Side-chain swaps in a nanobody modelled against a Paenibacillus CBS domain-containing protein

The surface covered by the nanobody lay on a CBS domain-containing protein from Paenibacillus, where a short helix near the N-terminus met neighbouring loops and strands. Every structure and outcome described here was computed, and no binding was measured.

Target sequence: MQIIEVMTRQVQTCQTSDPVEKAAKIMEQGNVGAVPIVDQAGRLTGIMTDRDIVLRGVAKNKDLRMTTCEELMTGEVKCCEPHTEIHEAANMLAQHQIRRLPVVDNQGRLVGICAIGDLAVRDIYINESGEALNQISKGSGTIQ

Starting nanobody sequence: EVQLVESGGGLVQAGGSLRLSCVASGITIEDHQLAWYRQPPGNERDWVATIVYDSTYYADSVKGRFTVSRDNAKNTLYLQMNSLEPEDTATYYCWDKDTKIWGQGTLVTVSS

Folding the sequences together gives this model.
């Protein structure tokens, strides 16, 4: 089973030039801790986390309406491709201690996102998802 | 009503070629994420190929022999199958990620 079968295609994103406040609103509306950041071509360039906003924004007294996503985002993003097998995707989530795995095409364009919960809801992969969730719970804060 | 209809299956000798078509109606598939699957007789459905925008991906068993493509003007997904082997015998299905709809399938039989 490939990740394209279980991933969410309709992903709310910010562009690099968007204000950080937009990412915070997406997090609140979608109840998510991470928002993918894309360029004008839709290429994945980073990820904004709630931790980034707190530690790099609020704690530094930045105006989130004027600060861009590019300024605060995490630039090194773990991702995979649509044909990635879901056991491999579960291993990546566990290995990197992350809850969400962006899916990109061969040009780096964001085409979906897979949350650990998408794998855990599928009975086929409960054991792998349980191990991935266990490793994430041991990690310090999630980047993705 | 949204439908995917596969065609182009049939009987072919080993080493031969077939081109499968999947015609979409009730939707426009231009930006859709699309895939081909196959179900060998008495076996589970296996992934064959995926197309996302202009990026294509293939199962190892068909890489180099099969080509997935789409024609947006005809609202059609294609699978070009070359160098067919008896192991390629299956019912072939198209799948649209965006609607989660399956076609009804087209049978491909490869004789030795």
């Amino acid at each position: 089973m490939q990740i394209i079968e279980v991933m969410t295609r309709q992903v709310q994103t910010c562009q690099t030039s968007d204000p950080v406040e937009k990412a915070a609103k997406i997090m609140e509306q979608g109840n998510v801790g991470a928002v993918p950041i894309v360029d004008q071509a839709g290429r994945l360039t980073g990820i904004m986390t709630d931790r980034d906003i707190v530690l790099r924004g609020v704690a530094k007294n930045k105006d989130l309406r004027m600060t861009t996503c590019e300024e605060l985002m995490t630039g090194e993003v773990k991702c995979c491709e649509p044909h990635t097998e879901i056991h491999e995707a579960a291993n990546m989530l566990a290995q990197h201690q992350i809850r969400r795995l962006p899916v990109v095409d061969n040009q780096g364009r964001l085409v979906g996102i897979c949350a650990i919960g998408d794998l855990a809801v599928r009975d086929i992969y409960i054991n792998e998802s349980g191990e991935a969730l266990n490793q994430i719970s041991k990690g310090s804060g999630t980047i993705q | 009503e949204v439908q995917l209809v596969e065609s182009g299956g049939g009987l072919v000798q080993a080493g031969g070629s077939l081109r499968l078509s999947c015609v979409a109606s009730g939707i426009t598939i231009e930006d859709h994420q699309l895939a081909w699957y196959r179900q060998p007789p008495g076996n589970e459905r296996d992934w064959v190929a995926t197309i996302v925008y202009d990026s294509t991906y293939y199962a190892d068993s068909v890489k180099g022999r099969f080509t997935v493509s789409r024609d947006n003007a005809k609202n059609t997904l294609y699978l070009q199958m070359n160098s067919l082997e008896p192991e390629d015998t299956a019912t072939y299905y198209c799948w649209d990620k965006d609607t989660k709809i399956w076609g009804q399938g087209t049978l491909v039989t490869v004789s030795s």

Residues were numbered sequentially along each chain, not by an antibody scheme. On the target, the site comprised helical Ile4 and Glu5, strand residues Val104 and Val111, and loop residues Gln2, Met7, Arg9, Glu81 to His83, Asp105 to Gln107 and Arg109. All swaps were in the nanobody. Each mutant was built on and compared with the template, the best design up to that point.

(1) K97Q changed a CDR3 lysine that lay against target Ile4 and Met7 and hydrogen-bonded to their backbones. The mutant ranked far worse and was dropped. The model could not place it reliably on the target. Glutamine can donate hydrogen bonds but is shorter and uncharged, which may have left too weak an anchor in this background.

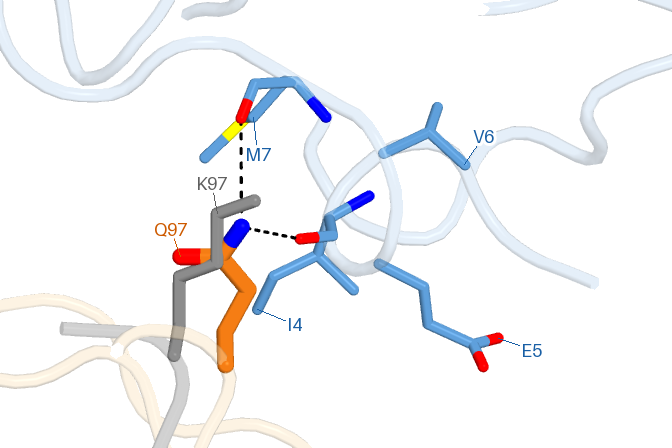
K97Q beside target Ile4, Glu5, Val6 and Met7, with the old side chain in gray, the new one in orange and target residues in blue. Here and below, any dashes link polar atoms that lie close in one sampled model; the text follows the consensus of the predictions, so the two can differ.

(2) D54T+S55A altered adjacent CDR2 residues. Asp54 had formed a salt bridge with target Arg109 and a hydrogen bond with Gln107, despite lying near the like-charged Asp105; Ser55 had touched Asp105 and hydrogen-bonded to Asn106. The pair was predicted to impair binding severely and was discarded. No dependable binding geometry emerged. Losing both a carboxylate and a hydroxyl probably undid the polar network at this target loop, although their shares could not be separated.

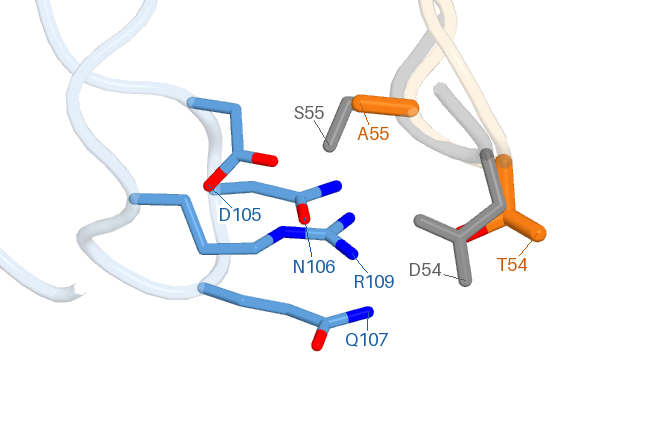
D54T+S55A laid onto the template's pose, with target Asp105, Asn106, Gln107 and Arg109.

(3) D31E+Y53D combined swaps in CDR1 and CDR2. Asp31 had hydrogen-bonded through its backbone to target Arg9, and Tyr53 had rested on Arg109 and Val111. By the model, this mutant was much less likely to bind, so the template stood. Its placement was uncertain. Aspartate at 53 would replace a ring covering a hydrophobic valine with a small charged group, a plausible cause, but D31E could also have contributed.

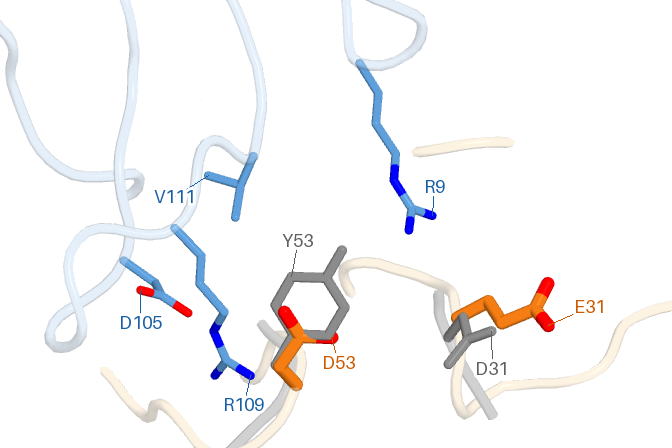
D31E+Y53D laid onto the template's pose, with target Arg9, Asp105, Arg109 and Val111.

(4) Y57W enlarged a CDR2 ring that had lain across target Glu81, Pro82 and His83 and hydrogen-bonded to the Asn106 backbone. The modelled interaction got stronger, and this mutant became the template. Trp57 retained that packing, extended it to Asp105 and Asn106, and hydrogen-bonded to Glu81 and Asn106. The broader indole apparently bridged the two target loops more fully, outweighing a hydrogen bond lost between nanobody Ser55 and target Asn106.

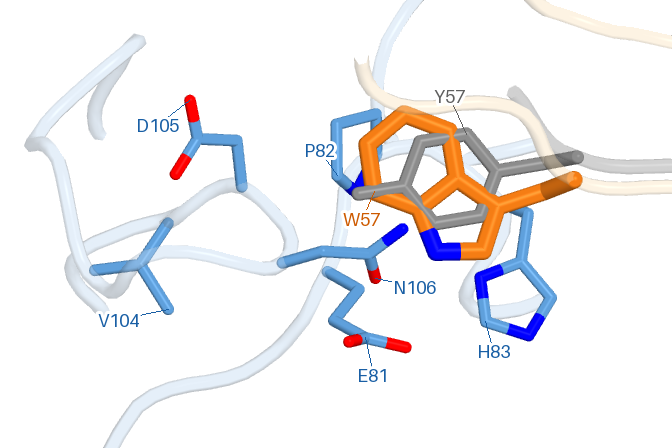
Y57W with target Glu81, Pro82, His83, Val104, Asp105 and Asn106.

(5) K97Q was next made on the Trp57 template, where Lys97 still packed against target Ile4 and Met7 and bonded to their backbones. The mutant was far inferior by the score and was not retained. Gln97 preserved the backbone hydrogen bonds and the contact with Ile4 but no longer packed against Met7. Reduced coverage of Met7 may have mattered in this background, although so modest a change did not fully explain the size of the drop.

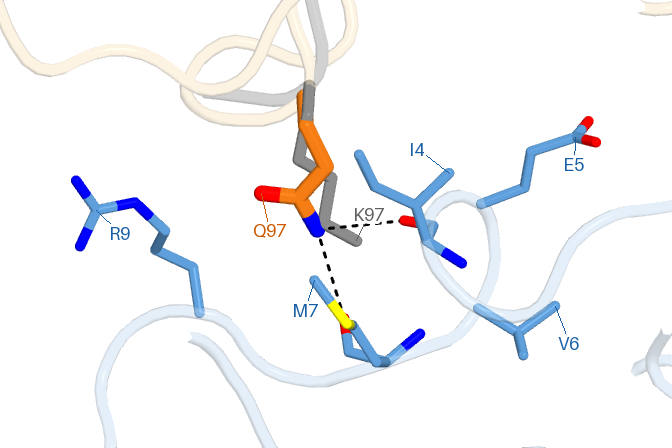
K97Q with target Ile4, Glu5, Val6, Met7 and Arg9.

(6) Y53D+S55N replaced the tyrosine covering target Arg109 and Val111 and the serine that touched Asn106 and bonded to its backbone. This combination ranked much worse and was set aside. The prediction did not settle on a trustworthy complex. A second poor result involving Y53D increased suspicion of that swap, although the bulkier asparagine might also have fitted badly against the target loop.

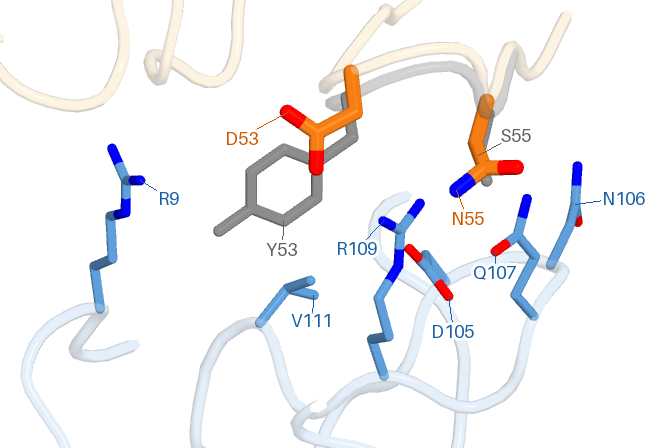
Y53D+S55N laid onto the template's pose, with target Arg9, Asp105 to Gln107, Arg109 and Val111.

(7) W95Y+K97V changed the CDR3 residues facing the target helix. Trp95 had covered Ile4 and Glu5, while Lys97 had engaged Ile4 and Met7. The modelled interaction became far weaker, leaving the template unchanged. New contacts could not be assigned with confidence. Tyrosine offers less surface than tryptophan, and the valine side chain cannot hydrogen-bond to the target backbone, so either swap could have loosened the hold on the helix.

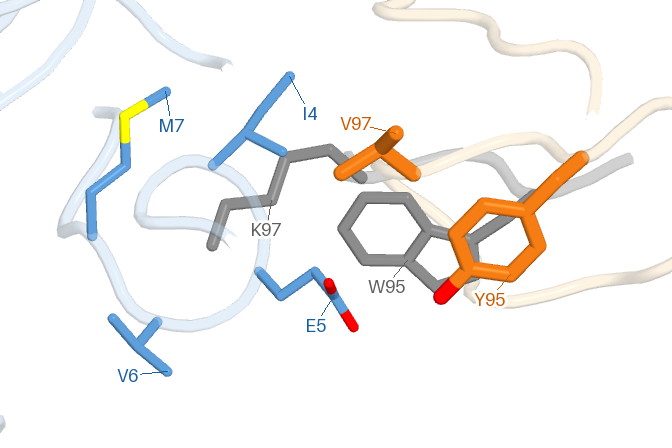
W95Y+K97V with target Ile4, Glu5, Val6 and Met7.

(8) Q33M+K97Q paired a CDR1 swap with the replacement of Lys97 at target Ile4 and Met7. Gln33 had lain against Arg9 and hydrogen-bonded to the Val111 backbone. The pair was predicted to improve binding, and both swaps were carried forward. Met33 gave up that hydrogen bond but reached Ile4, Met7, Arg9, Pro82 and Val111. Gln97 kept the backbone bonds and packed against Ile4, Met7 and Arg9. Nanobody Thr50 gained contact with Ile4 and Ser55 with Asp105, while Val52 left Pro82 and Trp57 stopped packing on Glu81. Since mutant 5 differed only at position 33, methionine accounted for the recovery in this background, probably by filling a largely nonpolar space.

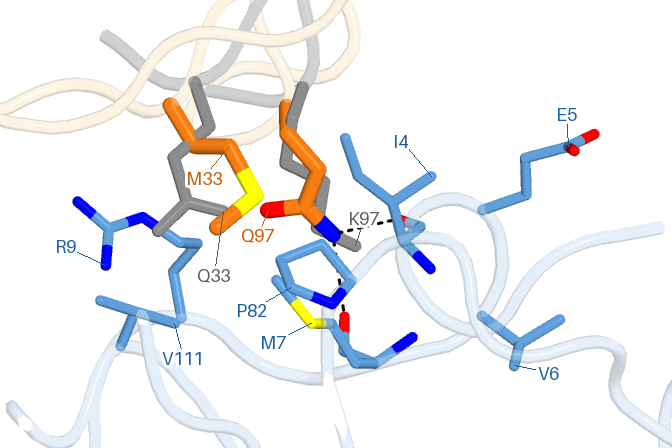
Q33M+K97Q with target Ile4 to Met7, Arg9, Pro82 and Val111.

(9) A35V+Q97I introduced branched hydrophobic residues. Ala35 in CDR1 had only grazed target Ile4, whereas Gln97 had bonded to the Ile4 and Met7 backbones and also touched Arg9. The model judged the mutant far less likely to bind, and it was rejected. Val35 made no closer contact, and Ile97 touched only Ile4, without hydrogen bonds. Nanobody Met33, Tyr37 and Thr50 also lost packing with Pro82, Glu5 and Ile4, respectively. Together with mutant 7, this suggested that position 97 needed a hydrogen-bond donor, although neither mutant changed it alone.

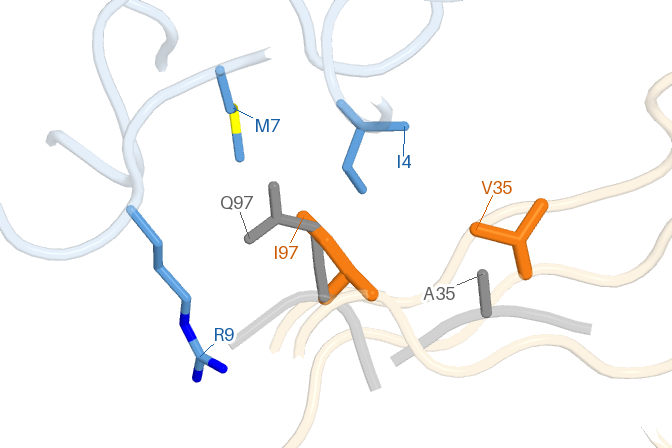
A35V+Q97I with target Ile4, Met7 and Arg9.

(10) H32S+T50I replaced a CDR1 histidine at the fringe of target Arg9 and a CDR2 threonine that touched Ile4. The mutant was superior by the score and became the template. Ser32 remained peripheral, but Ile50 packed against Ile4, Pro82 and His83. Nanobody Met33 withdrew from Ile4 and Pro82, and Trp57 regained its packing on Glu81. Isoleucine seemed to take over the nonpolar patch between helix and loop, making T50I the likelier contributor, though it was not isolated.

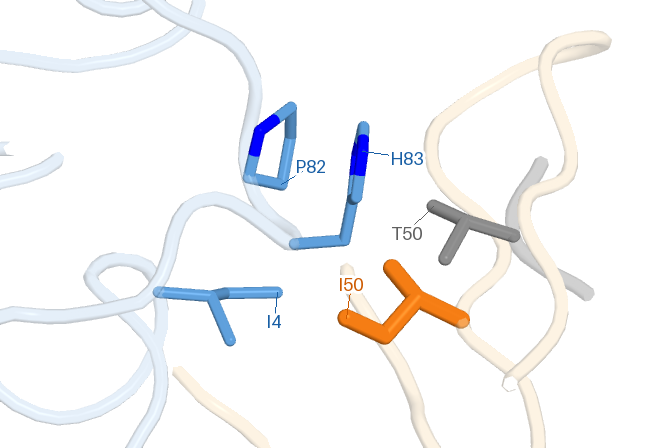
T50I with target Ile4, Pro82 and His83.

(11) W57Y+Q97K restored two starting residues. Trp57 had bridged the target's Glu81 and Asn106 loops, and Gln97 had bonded to the Ile4 and Met7 backbones while packing on Ile4. The ranking was essentially unchanged, and the template was kept. Tyr57 lost the Glu81 hydrogen bond and the Asp105 contact but still spanned both loops. Lys97 kept the backbone bonds and added packing on Met7, and nanobody Val52 regained Pro82. Either both swaps were tolerated or their effects cancelled.

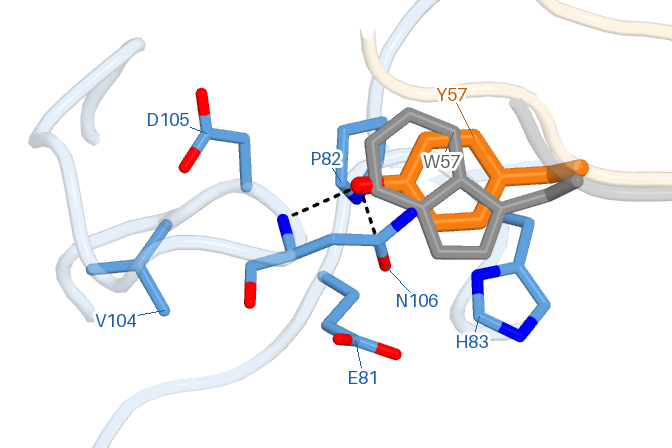
W57Y with target Glu81 to His83 and Val104 to Asn106.

(12) D31K+I101N reversed the charge of a residue whose backbone bonded to target Arg9 and changed a CDR3 residue with no persistent target contact. Predicted binding stayed about the same, and neither swap was adopted. Lys31 made the same backbone bond, and Asn101 likewise formed no lasting contact. Neither side chain appeared to contribute much to the interface.

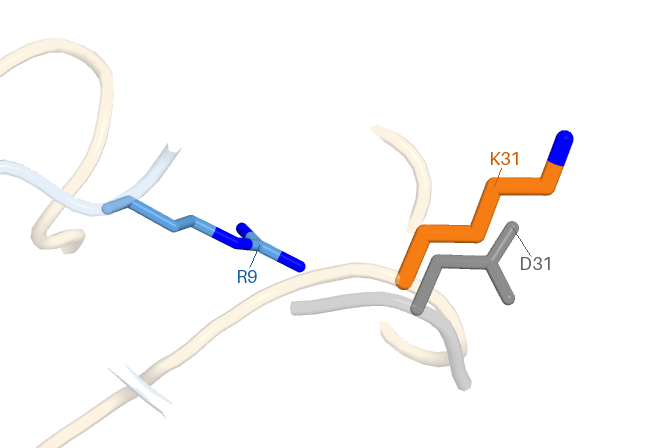
D31K with target Arg9.

(13) M33Q+W57Y reverted the methionine lying on target Arg9 and Val111 and the tryptophan spanning the two loops. The score was comparable, so the template remained. Gln33 touched Arg9 and recovered the bond to the Val111 backbone, while Tyr57 covered Glu81 to His83 and bonded to the Asn106 backbone. Nanobody Ser55 gained hydrogen bonds to Asp105 and Asn106, and Val52 touched Pro82. These gains may have offset the lost packing. Gln97 was evidently tolerated without Met33 here, perhaps because Ile50 now covered the nonpolar patch.

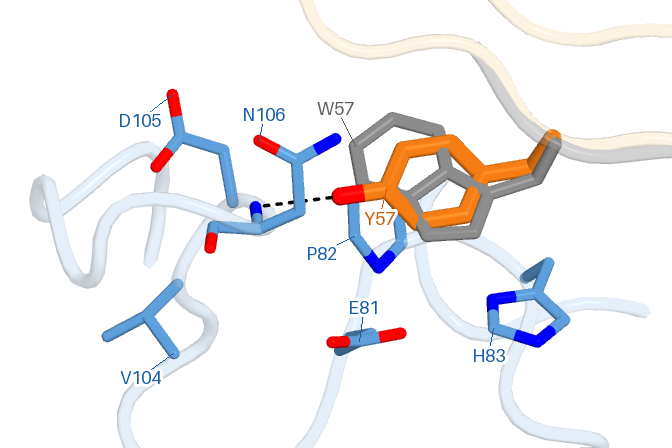
W57Y with target Glu81, Pro82, His83, Val104, Asp105 and Asn106.

(14) Y53F removed the hydroxyl from a ring that, in this template, rested on target Val111. The modelled interaction was little altered, and the swap was not taken up. Phe53 made the same contact, suggesting that the hydroxyl was dispensable.

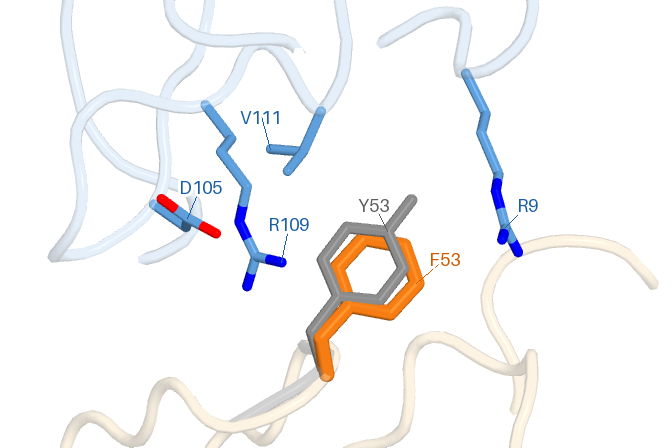
Y53F with target Arg9, Asp105, Arg109 and Val111.

(15) I50T+Y53D replaced the isoleucine against target Ile4, Pro82 and His83 and the tyrosine on Val111. The mutant ranked worse and was dropped. Thr50 only brushed Gln2 and Ile4, while Asp53 left Val111 and lay near the like-charged Asp105. Lost nonpolar packing and charge repulsion probably both contributed, and a new hydrogen bond from nanobody framework Trp47 to target Gln2 did not compensate.

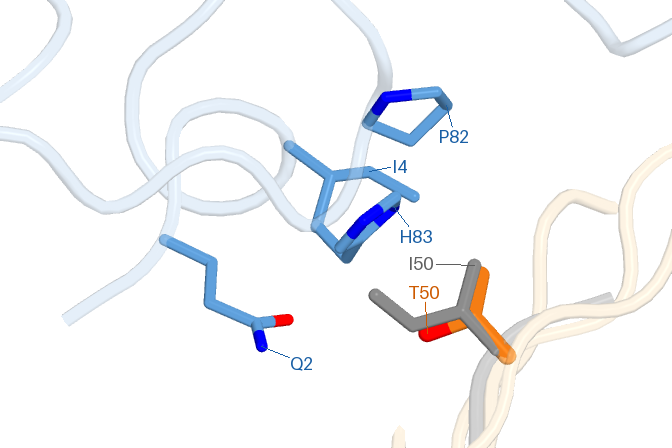
I50T with target Gln2, Ile4, Pro82 and His83.

(16) V52I lengthened a CDR2 side chain that touched target Val111. By the model, the mutant was about as likely to bind as the template, which was retained. Ile52 reached Pro82 as well as Val111, but nanobody Tyr53 lost its packing on Val111 and Trp57 its packing on Glu81. The extra carbon seemed merely to redistribute contacts.

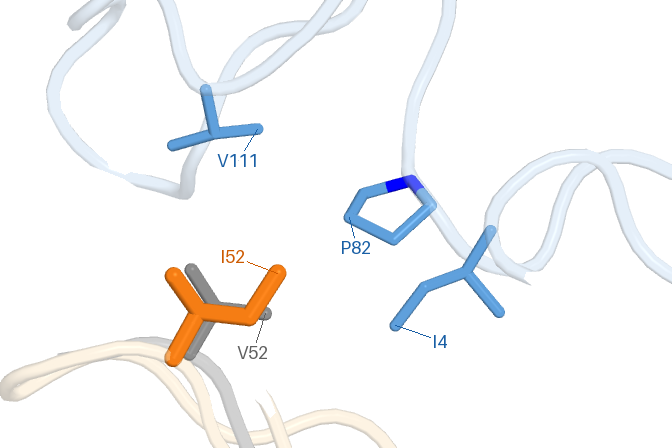
V52I with target Ile4, Pro82 and Val111.

(17) T56K+W57I changed a threonine at the edge of target Asn106 and the tryptophan that hydrogen-bonded to Glu81 and Asn106. The pair was predicted to impair binding and was not kept. Ile57 touched only Pro82 and His83. The Lys56 backbone bonded to Asn106, and nanobody Ser55 to Asp105. Loss of the aromatic bridge between the loops was the likelier cause, although T56K was not tested separately.

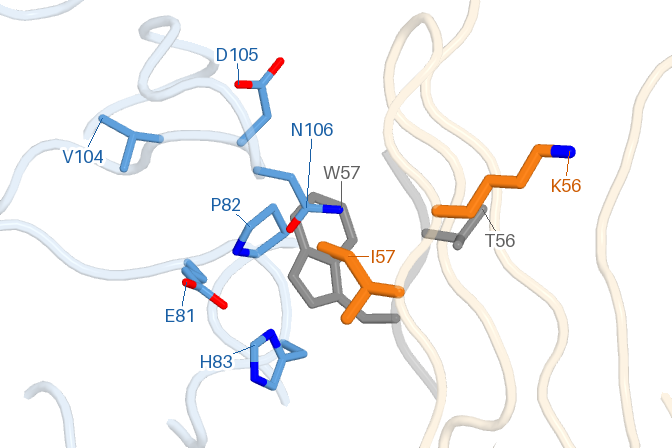
T56K+W57I with target Glu81 to His83 and Val104 to Asn106.

The best design overall was mutant 10, carrying H32S+Q33M+T50I+Y57W+K97Q. It ranked far better than the starting nanobody, and its interface was predicted with confidence.

Final nanobody sequence: EVQLVESGGGLVQAGGSLRLSCVASGITIEDSMLAWYRQPPGNERDWVAIIVYDSTWYADSVKGRFTVSRDNAKNTLYLQMNSLEPEDTATYYCWDQDTKIWGQGTLVTVSS

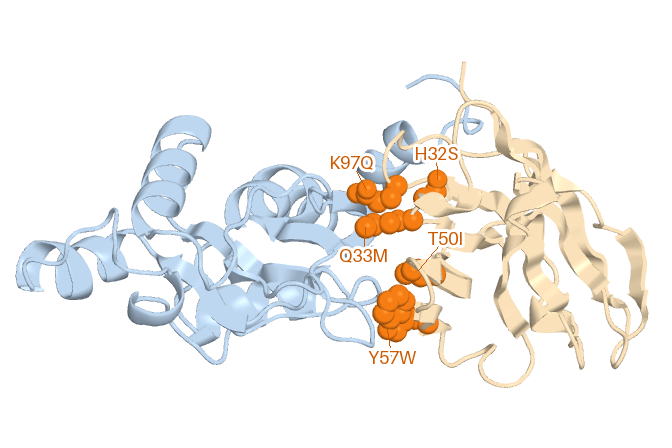
The final complex, with the target in pale blue, the nanobody in pale orange and side chains that differ from the start as orange spheres.

Against this target, the predictions favored a nonpolar centre bordered by hydrogen bonds. At the centre, they favored isoleucine at nanobody position 50 against target Ile4, Pro82 and His83, valine or isoleucine at 52, and tyrosine or phenylalanine at 53 over Val111. Position 57 suited a large aromatic bridging the Glu81 and Asn106 loops, with tryptophan preferred in the only direct comparison. Position 97 suited a long donor, lysine or glutamine, reaching the Ile4 and Met7 backbones, though glutamine fared well only alongside Met33 or Ile50.

The best models also kept nanobody Asp54 paired with target Arg109, Ser55 at Asn106 and Trp95 on the helix, none of which was varied alone. Tyr37 at Glu5, Trp47 at Gln2 and His83, and Asp98 at Arg9 completed the interface but were never swapped. Positions 31 and 101 appeared permissive. The predictions, based here on paired swaps, argued against aspartate at 53, branched hydrophobic residues at 97, isoleucine at 57, and stripping the polar groups from 54 and 55 together.